The target was a DUF695 domain-containing protein.

Target sequence: MNSEALNFINTDILNEKDKVIISFNRFSGIDEIHELDMKLYENIPKVIGRYDGHEIAMDDSHGTLFAYGNNAEKLFKAMQPILNEFDFLNEASVYLYFNKEDETFSELEFIMNK

Starting nanobody, numbered sequentially along the chain: EVQLVESGGGLVQPGGSLRLSCAASGFAGIYVSMSWVRQAPGKGLEWVATISGFEGKTDYVDSVKGRFTISRDNAKKSLYLQMNSLRAEDTAVYYCAKPDTDNPGSEYRGQGTLVTVSS

Predicted starting complex, target first:
Amino acid sequence: MNSEALNFINTDILNEKDKVIISFNRFSGIDEIHELDMKLYENIPKVIGRYDGHEIAMDDSHGTLFAYGNNAEKLFKAMQPILNEFDFLNEASVYLYFNKEDETFSELEFIMNK
Amino acid sequence: EVQLVESGGGLVQPGGSLRLSCAASGFAGIYVSMSWVRQAPGKGLEWVATISGFEGKTDYVDSVKGRFTISRDNAKKSLYLQMNSLRAEDTAVYYCAKPDTDNPGSEYRGQGTLVTVSS
């Protein structure tokens, strides 16, 4: 076994209890993803959260964007104008993760721009 | 399949230095935060350091600040931890970790590399 799933790694230390995850299954090249990276890095207000970057599957079949903040809904709303500039994110899957004070999680999943 | 392989551990005297490496594979590109975590004998996992994927911003647990430096090389899909001024309490198995793309609430870690700081 070469990897094991871990929970609770350092999100509370970064004061970033909530997560926004965007999963997309189409893109035309790495350059458009890097443009998206730069815009997300530069334009999310730090009081709301931060963009952490992306990952691309080995077979180039899909990619994932990662962001962290204090409230997943507010974070997604801050990201959404930027995400809408990129056609390859139409119909991407959005996952909002809310970490509650009682150490439980809730999750909301939906499709972008539907 | 995603793989994270740590190396560079060993036996070192107090005050010594080690450099840990983590080779990541199983994806075409990785630009997310990566972390080092450690587990001392008989203890739970402790977060040590994180480096962001794009800007290279770093953060450390207080006990290692000024002694440890995390770095990465995205072209080589590699993560590093330079450990200086090692102390007995740094003895642990060290793991690199990244977010799990198939289960976003979880993280992958490798099998770890043992660091022993002893006279």
């Amino acid at each position: 076994m070469n990897s094991e799933a871990l929970n609770f790694i350092n999100t509370d230390i970064l004061n970033e209890k909530d997560k926004v995850i965007i999963s997309f299954n189409r893109f035309s090249g790495i350059d458009e993803i890097h443009e998206l990276d730069m815009k997300l890095y530069e334009n999310i207000p730090k009081v709301i959260g931060r963009y952490d970057g992306h990952e691309i599957a080995m077979d180039d079949s899909h990619g994932t964007l990662f962001a962290y903040g204090n409230n997943a809904e507010k974070l997604f709303k801050a990201m959404q104008p930027i995400l809408n500039e990129f056609d390859f994110l139409n119909e991407a899957s959005v996952y909002l993760y809310f970490n509650k004070e009682d150490e439980t999680f809730s999750e909301l999943e939906f499709i972008m721009n539907k | 399949e995603v793989q994270l392989v740590e190396s560079g551990g060993g036996l070192v005297q107090p005050g010594g230095s080690l450099r840990l490496s983590c080779a990541a594979s199983g994806f075409a590109g990785i630009y997310v935060s990566m972390s080092w975590v450690r587990q001392a004998p008989g203890k739970g996992l402790e977060w040590v350091a994180t480096i962001s994927g794009f800007e290279g911003k770093t953060d450390y647990v207080d006990s290692v600040k000024g002694r440890f430096t995390i770095s990465r090389d995205n072209a080589k899909k590699s993560l590093y931890l330079q450990m200086n001024s090692l102390r007995a309490e740094d003895t642990a198995v060290y793991y690199c970790a990244k977010p799990d793309t198939d289960n976003p609430g979880s993280e992958y870690r490798g099998q770890g590399t043992l660091v022993t700081v002893s006279s």

All structures and binding effects described here were computed, and experiments might show otherwise.

## Round 1: Glu107

Incorporating tyrosine in place of Glu107, in the binder's CDR3, was predicted to leave affinity about the same. Both side chains lay against Leu6 and Ile9 in the target's N-terminal loop, while a main-chain hydrogen bond moved from target Leu6 to Glu4. Binder Thr101 also reached target Thr64. The ring apparently offered little beyond the packing that glutamate already supplied, and the starting sequence remained the working design.

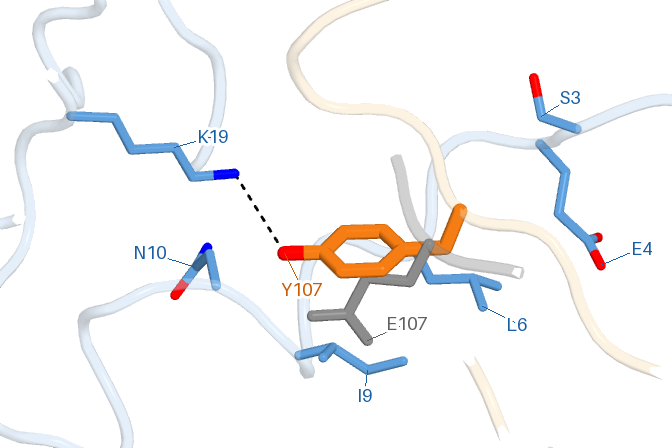
Tyrosine (orange) in place of Glu107 (gray), with target residues in blue, including Glu4, Leu6 and Ile9. Throughout, dashed lines are the polar contacts of just the one model drawn; some don't hold up in repeat predictions, and the text doesn't count them.

## Round 2: Phe54

On assessment, tryptophan in place of Phe54 in CDR2 seemed neutral for predicted binding. Phenylalanine rested on the target's helical residues Met38 and Tyr41, and the larger indole kept both while extending to Asp37. The added surface brought no evident benefit, suggesting that a phenyl ring already covered the useful part of this patch. The mutation was not kept.

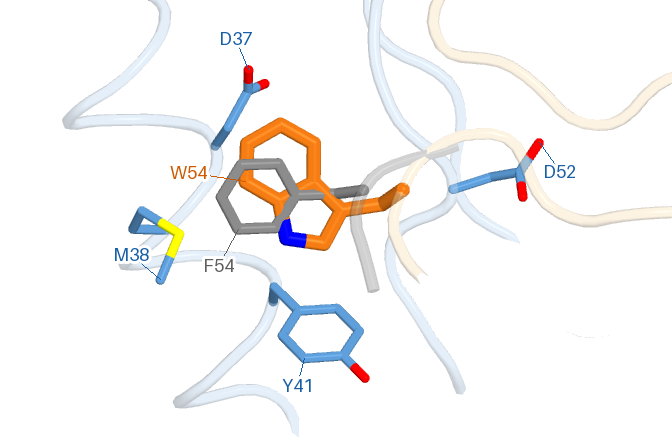
Tryptophan in place of Phe54, with target Asp37, Met38 and Tyr41.

## Round 3: Val32

The variant with threonine in place of Val32 in CDR1 was predicted to bind about as well as the working design. Either residue sat against His54 and Phe66 on the target's strands. Threonine has nearly the same branched shape as valine, which probably let it fill the same space despite its hydroxyl. Valine was retained.

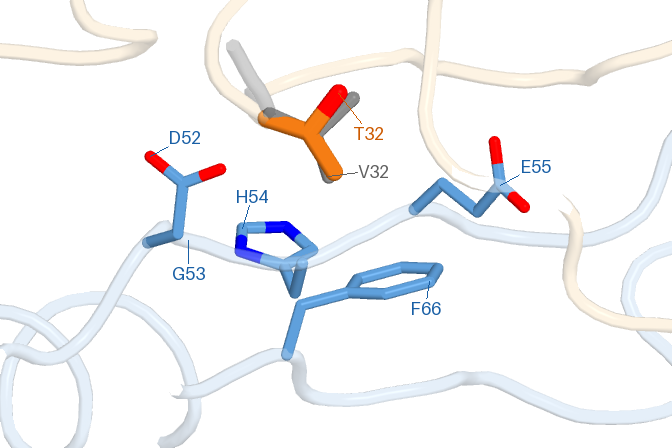
Threonine in place of Val32, with target His54 and Phe66.

## Round 4: Glu107

Introducing alanine in place of Glu107 had essentially no effect on computed affinity. The short side chain still touched target Leu6 but no longer reached Ile9, and the main-chain hydrogen bond again moved to target Glu4. Nearby, binder Asp100 gained a hydrogen bond to target Ser3, while binder Arg109 lost its packing against Leu6. These changes may have offset one another, or glutamate may have contributed little in this setting. Alanine was not carried forward.

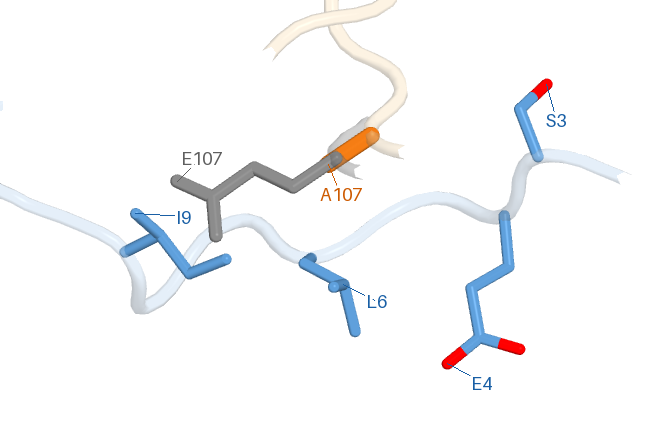
Alanine in place of Glu107, with target Ser3, Glu4, Leu6 and Ile9.

## Round 5: Ser33

When modelled, phenylalanine in place of Ser33 in CDR1 appeared neither to help nor to hurt binding. Serine hydrogen-bonded to target Asp52 through both its hydroxyl and its backbone. Phenylalanine kept the backbone bond and touched target Thr11, and the backbones of binder Gly53 and Phe54 also engaged Asp52, perhaps compensating for the missing hydroxyl. The working design was unchanged.

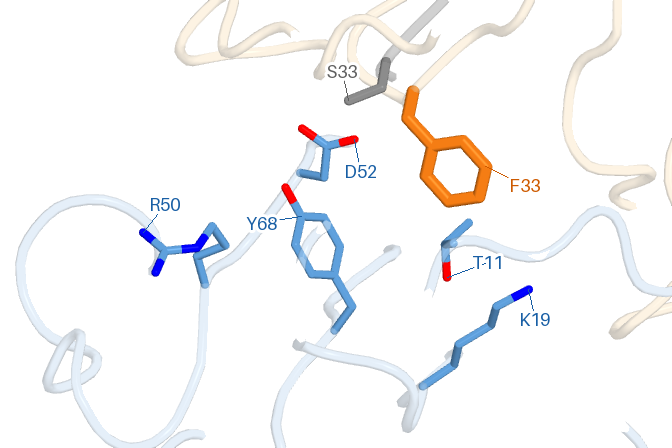
Phenylalanine in place of Ser33, with target Thr11, Arg50 and Asp52.

## Round 6: Phe27

With tyrosine in place of Phe27 in CDR1, the nanobody was predicted to bind the target better. The ring leaned on target Glu55 as before, with no evident target partner for the new hydroxyl, so local contacts did not explain the gain. Elsewhere, binder Tyr31 formed a main-chain hydrogen bond with target Gly53, and binder Ser35 bonded to the backbone of target Phe8, although packing against target His54 was lost. A small adjustment of the whole interface may have been responsible. Tyr27 entered the working design.

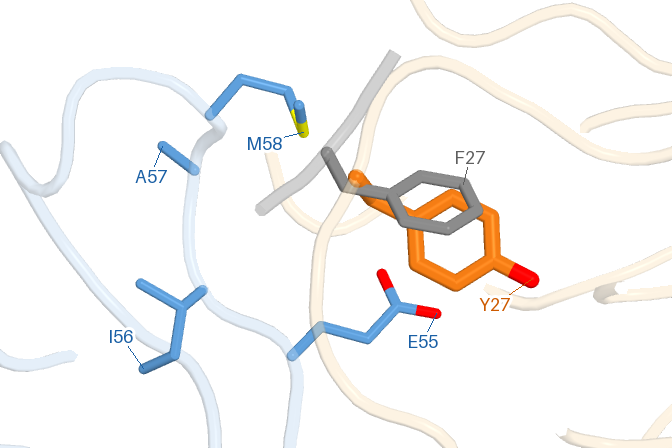
Tyrosine in place of Phe27, with target Glu55, Ile56, Ala57 and Met58.

## Round 7: Glu107

Incorporating phenylalanine in place of Glu107 was predicted to reduce affinity sharply. In the working design, glutamate now lay along target Leu6 through Ile9 and hydrogen-bonded to the backbone of Phe8 and Ile9. A phenyl ring cannot make those bonds and may have fitted this loop arrangement poorly. However, the variant could not be placed reliably on the target, so the cause remained uncertain. It was rejected.

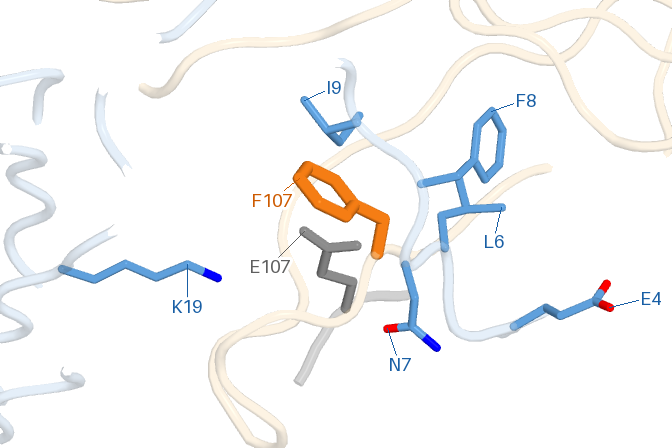
Phenylalanine in place of Glu107, with target Leu6, Asn7, Phe8 and Ile9.

## Round 8: Asp59

Evaluation of tryptophan in place of Asp59 in CDR2 suggested little change in predicted binding. Aspartate touched target Ile13, whereas the indole lay against target Leu14 and Arg50. Hydrogen bonds also shifted elsewhere: binder Glu107 gained one to the backbone of target Asn7, while binder Ser35 and Pro104 lost theirs to target Phe8 and Tyr97, respectively. The exchange seemed roughly even, and aspartate stayed.

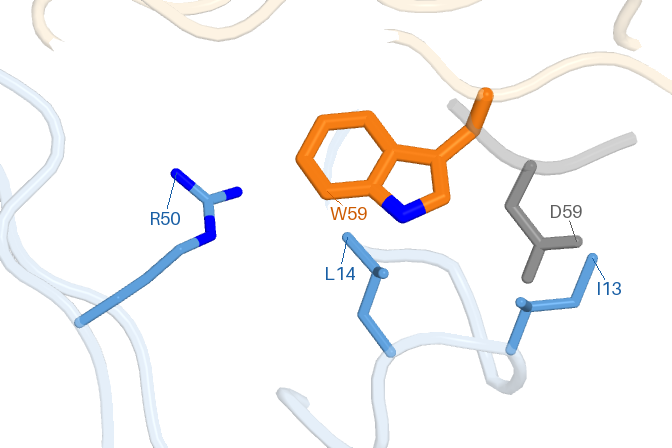
Tryptophan in place of Asp59, with target Ile13, Leu14 and Arg50.

## Round 9: Glu107

The variant carrying histidine in place of Glu107 was expected to bind far worse. As with phenylalanine, no dependable bound structure emerged to show what replaced glutamate's contacts with the target's N-terminal loop. Histidine can form hydrogen bonds, so polarity alone seemed insufficient. Because tyrosine had been tolerated in the starting sequence, any difficulty with rings here probably depended on how the loop sat against the binder. The mutation was discarded.

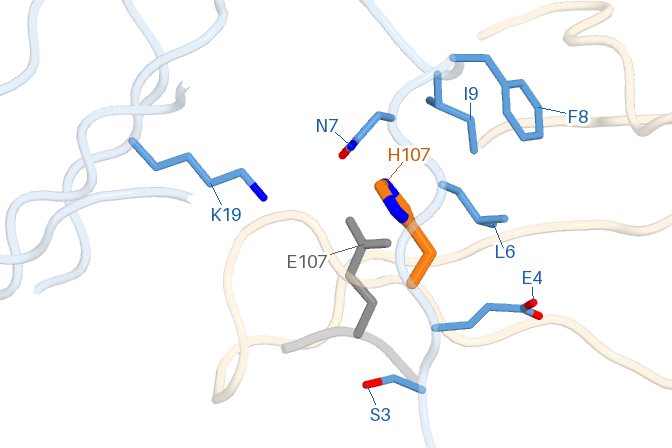
Histidine in place of Glu107, with target Glu4, Leu6, Asn7, Phe8 and Ile9.

## Round 10: Val32

Introducing glycine in place of Val32 lowered the predicted affinity. Valine's packing against target Glu55 and Phe66 disappeared, and although glycine made a main-chain hydrogen bond with target Asp52, the neighbouring binder Tyr31 lost its bond with target Gly53. Unlike threonine, glycine probably left a gap over the target's strands and made CDR1 more flexible. The working design kept valine.

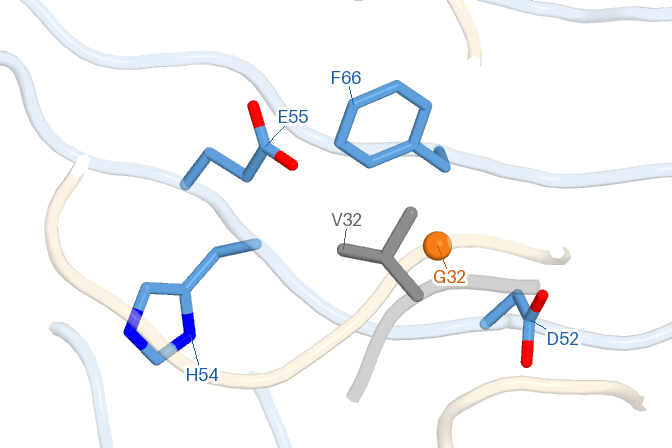
Glycine in place of Val32, with target Asp52, Glu55 and Phe66.

## Round 11: Tyr108

In the predictions, leucine in place of Tyr108 in CDR3 seemed to help binding. Tyrosine had touched target Ser3, and leucine kept that contact while adding Met1, which binder Leu4 also reached. New hydrogen bonds joined the backbones of binder Phe54 and Gly105 to target Asp52 and Lys19, respectively, although binder Tyr31 lost its bond with target Gly53. The smaller aliphatic side chain may have accommodated the target's N-terminus more easily. Leu108 was carried forward with Tyr27.

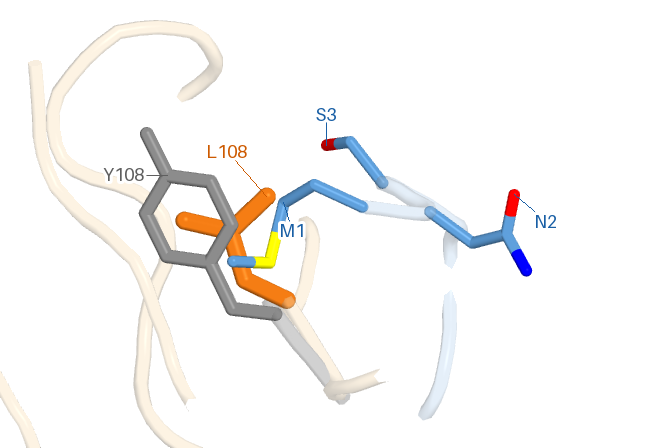
Leucine in place of Tyr108, with target Met1, Asn2 and Ser3.

## Round 12: Pro99

With glutamine in place of Pro99 in CDR3, the nanobody was predicted to bind far better. Proline made only packing contacts, with target Ile9 and Phe66. Glutamine gave up Ile9 but stayed on Phe66, and it both lay against and hydrogen-bonded to Lys19 on a target strand. Its methylenes and terminal amide plausibly suited a site where an aromatic ring lies near a charged amine.

Elsewhere, binder Val32 gained contact with target Gly53 and Glu55, and the binder's own Glu55 traded a salt bridge with target Lys46 for a hydrogen bond to target Tyr41. Gln99 joined the working design.

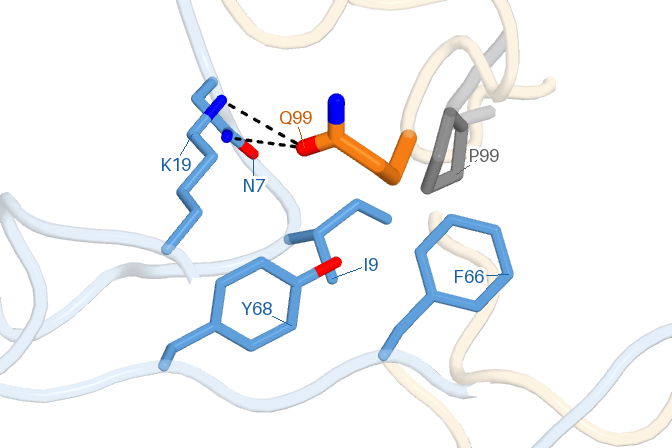
Glutamine in place of Pro99, with target Ile9, Lys19 and Phe66.

## Round 13: Tyr31

Incorporating phenylalanine in place of Tyr31 in CDR1 greatly reduced the computed affinity. Tyrosine had rested on target His54 and shared a main-chain hydrogen bond with it, whereas phenylalanine only grazed target Asp52 and Gly53. Binder Gly29 also lost its backbone bond with target Ile56, and binder Ala28 left target Met58. Removing the hydroxyl thus appeared to loosen much of CDR1, although the contacts did not reveal why that group mattered. Tyrosine was retained.

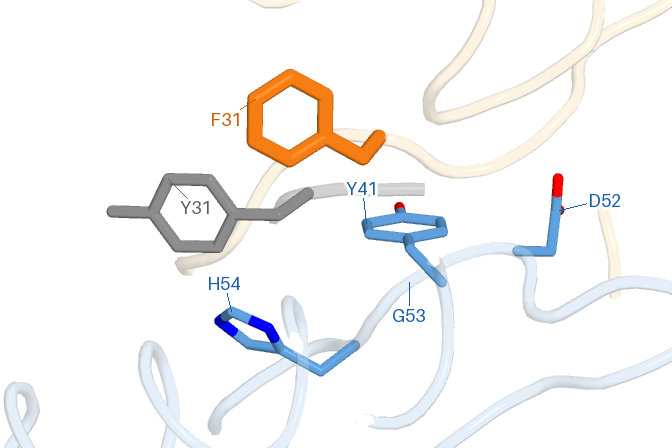
Phenylalanine in place of Tyr31, with target Tyr41, Asp52, Gly53 and His54.

## Round 14: Val32

Reassessed with Leu108 and Gln99 present, glycine in place of Val32 seemed to hurt predicted binding severely. Valine now fitted against target Gly53, His54, Glu55 and Phe66, while glycine made only marginal contact with Asp52 and Phe66. The main-chain bonds from binder Gly29 and Tyr31 to target Ile56 and His54 were lost too. The penalty exceeded that in round 10, possibly because valine had come to support more of the loop's contact with the strand. The mutation was again rejected.

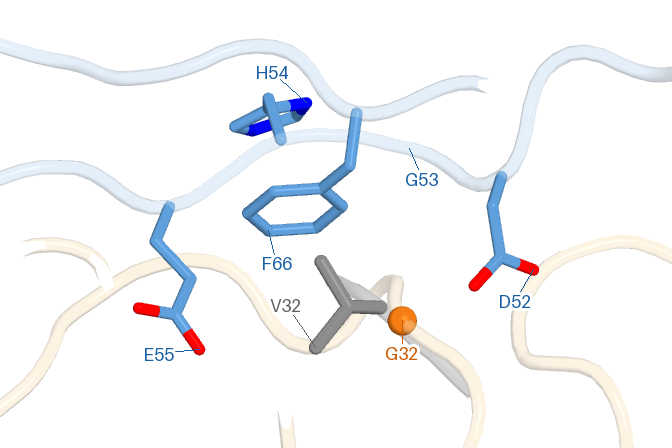
Glycine in place of Val32, with target Gly53, His54, Glu55 and Phe66.

## Round 15: Ser33

The variant with aspartate in place of Ser33 was predicted to bind the target far worse. Aspartate formed a salt bridge with target Arg50 and kept the backbone bond to target Asp52, but it replaced serine's hydrogen-bonding hydroxyl with a negative charge beside that same acidic residue. Since phenylalanine had been tolerated here in an earlier background, repulsion was a likelier cause than loss of the hydroxyl. Serine stayed in the working design.

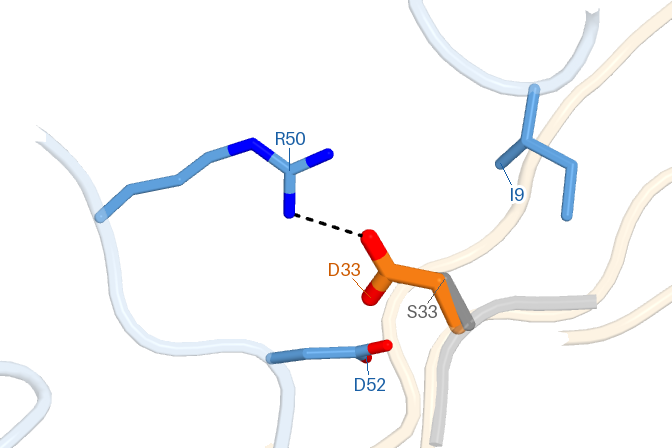
Aspartate in place of Ser33, with target Ile9, Arg50 and Asp52.

## Round 16: Pro104

Introducing aspartate in place of Pro104 in CDR3 was expected to reduce affinity. Proline sat on target Ile21 and Tyr97, with its backbone hydrogen-bonded to target Lys19. Aspartate touched target Phe105 instead, and binder Gln99 lost its contacts with Lys19 and Phe66. The rigid, nonpolar ring probably both suited this hydrophobic patch and held CDR3 in a shape that positioned Gln99. The mutation was not adopted.

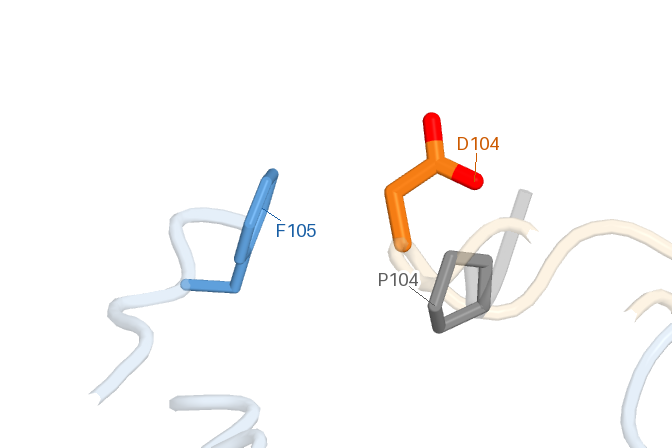
Aspartate in place of Pro104, with the previous binder superimposed on the new pose and target Phe105 drawn.

## Round 17: Glu107

When modelled, methionine in place of Glu107 seemed binding-neutral. By this stage glutamate touched target Leu6 and Phe8 and hydrogen-bonded to the Phe8 backbone, and methionine exchanged these contacts for packing against target Ile9. The carboxylate was therefore apparently dispensable in this background. A flexible chain may adapt to the loop more readily than the rings of rounds 7 and 9, though the differing backgrounds limited the comparison. Glutamate was kept.

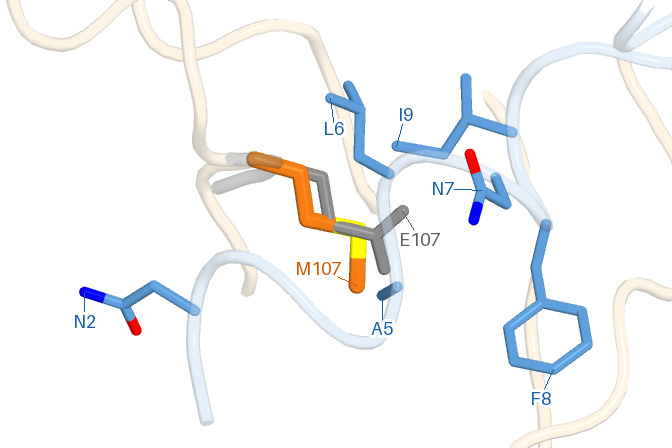
Methionine in place of Glu107, with target Leu6, Phe8 and Ile9.

## Round 18: Ser106

With arginine in place of Ser106 in CDR3, the nanobody was predicted to bind about as well as before. Neither residue made lasting contact with the target, so the long, charged side chain was probably accommodated in solvent. A framework contact between binder Leu45 and target Leu6 was lost without evident cost. The mutation was not carried forward.

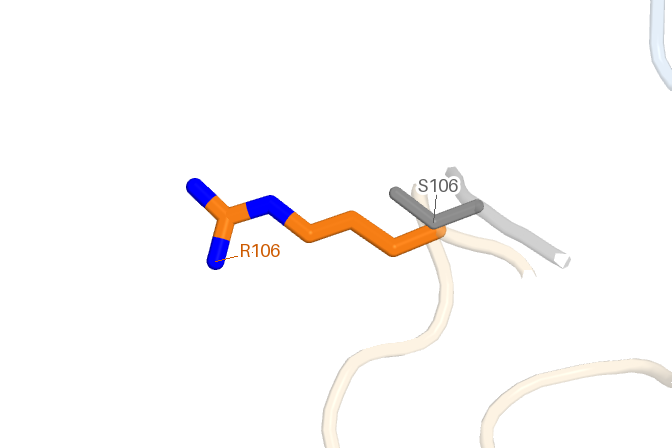
Arginine in place of Ser106, with no target residue near enough to be drawn.

## Round 19: Thr101

Incorporating tryptophan in place of Thr101 in CDR3 caused a large fall in predicted affinity. Threonine hydrogen-bonded to target Glu55 while lying against Thr64 and Phe66. The indole preserved that packing and reached target His62, but the hydrogen bond was lost, as were those from binder Pro104 to target Lys19 and from binder Glu55 to target Tyr41. Its bulk probably displaced the binder at a site better suited to a small polar residue. Threonine was retained.

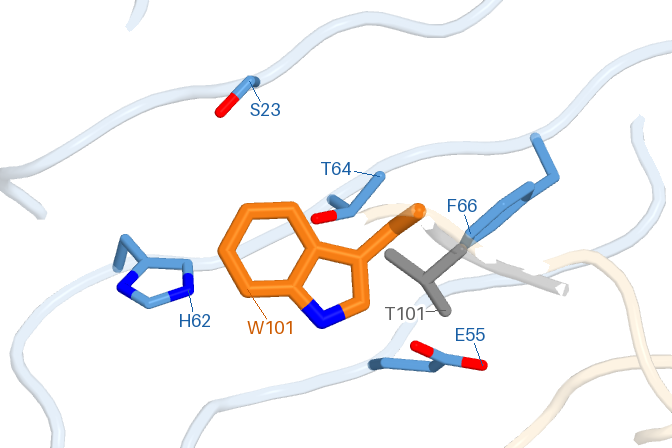
Tryptophan in place of Thr101, with target Glu55, His62, Thr64 and Phe66.

## Final design

The best design combined tyrosine in place of Phe27, glutamine in place of Pro99 and leucine in place of Tyr108. It was predicted to bind far better than the starting nanobody, and its interface was modelled with confidence.

Final sequence: EVQLVESGGGLVQPGGSLRLSCAASGYAGIYVSMSWVRQAPGKGLEWVATISGFEGKTDYVDSVKGRFTISRDNAKKSLYLQMNSLRAEDTAVYYCAKQDTDNPGSELRGQGTLVTVSS

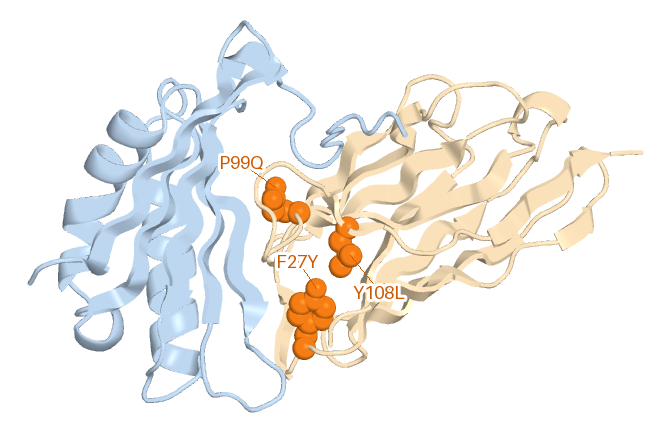
The final complex, with the target in pale blue, the binder in pale orange and the side chains that differ from the start as orange spheres.

## What the predictions favored

The predictions favored a CDR1 whose backbone paired with target His54 and Ile56 through binder Ala28, Gly29 and Tyr31. Tyrosine was preferred to phenylalanine at binder positions 27 and 31, and position 32 called for a small branched side chain. In CDR3, the preferred residues combined packing with hydrogen bonding across the target's strands: glutamine at 99 for Lys19 and Phe66, threonine at 101 for Glu55, and proline at 104 for Ile21 and Tyr97.

Around this core, leucine outperformed tyrosine at binder position 108, and either aromatic residue tested at 54 served against target Met38 and Tyr41. Framework Val37, Leu45 and Trp47 gathered around target Phe8 but were not varied. Extra bulk at binder positions 54, 59 and 106 brought no predicted gain.

The changes to avoid, according to the predictions, were removing the hydroxyl at binder position 31 or the side chain at 32, placing a negative charge at 33 beside target Asp52, and introducing tryptophan at 101 or aspartate at 104. Position 107 accepted several side chains in some backgrounds, but phenylalanine and histidine were strongly disfavored where they were tried.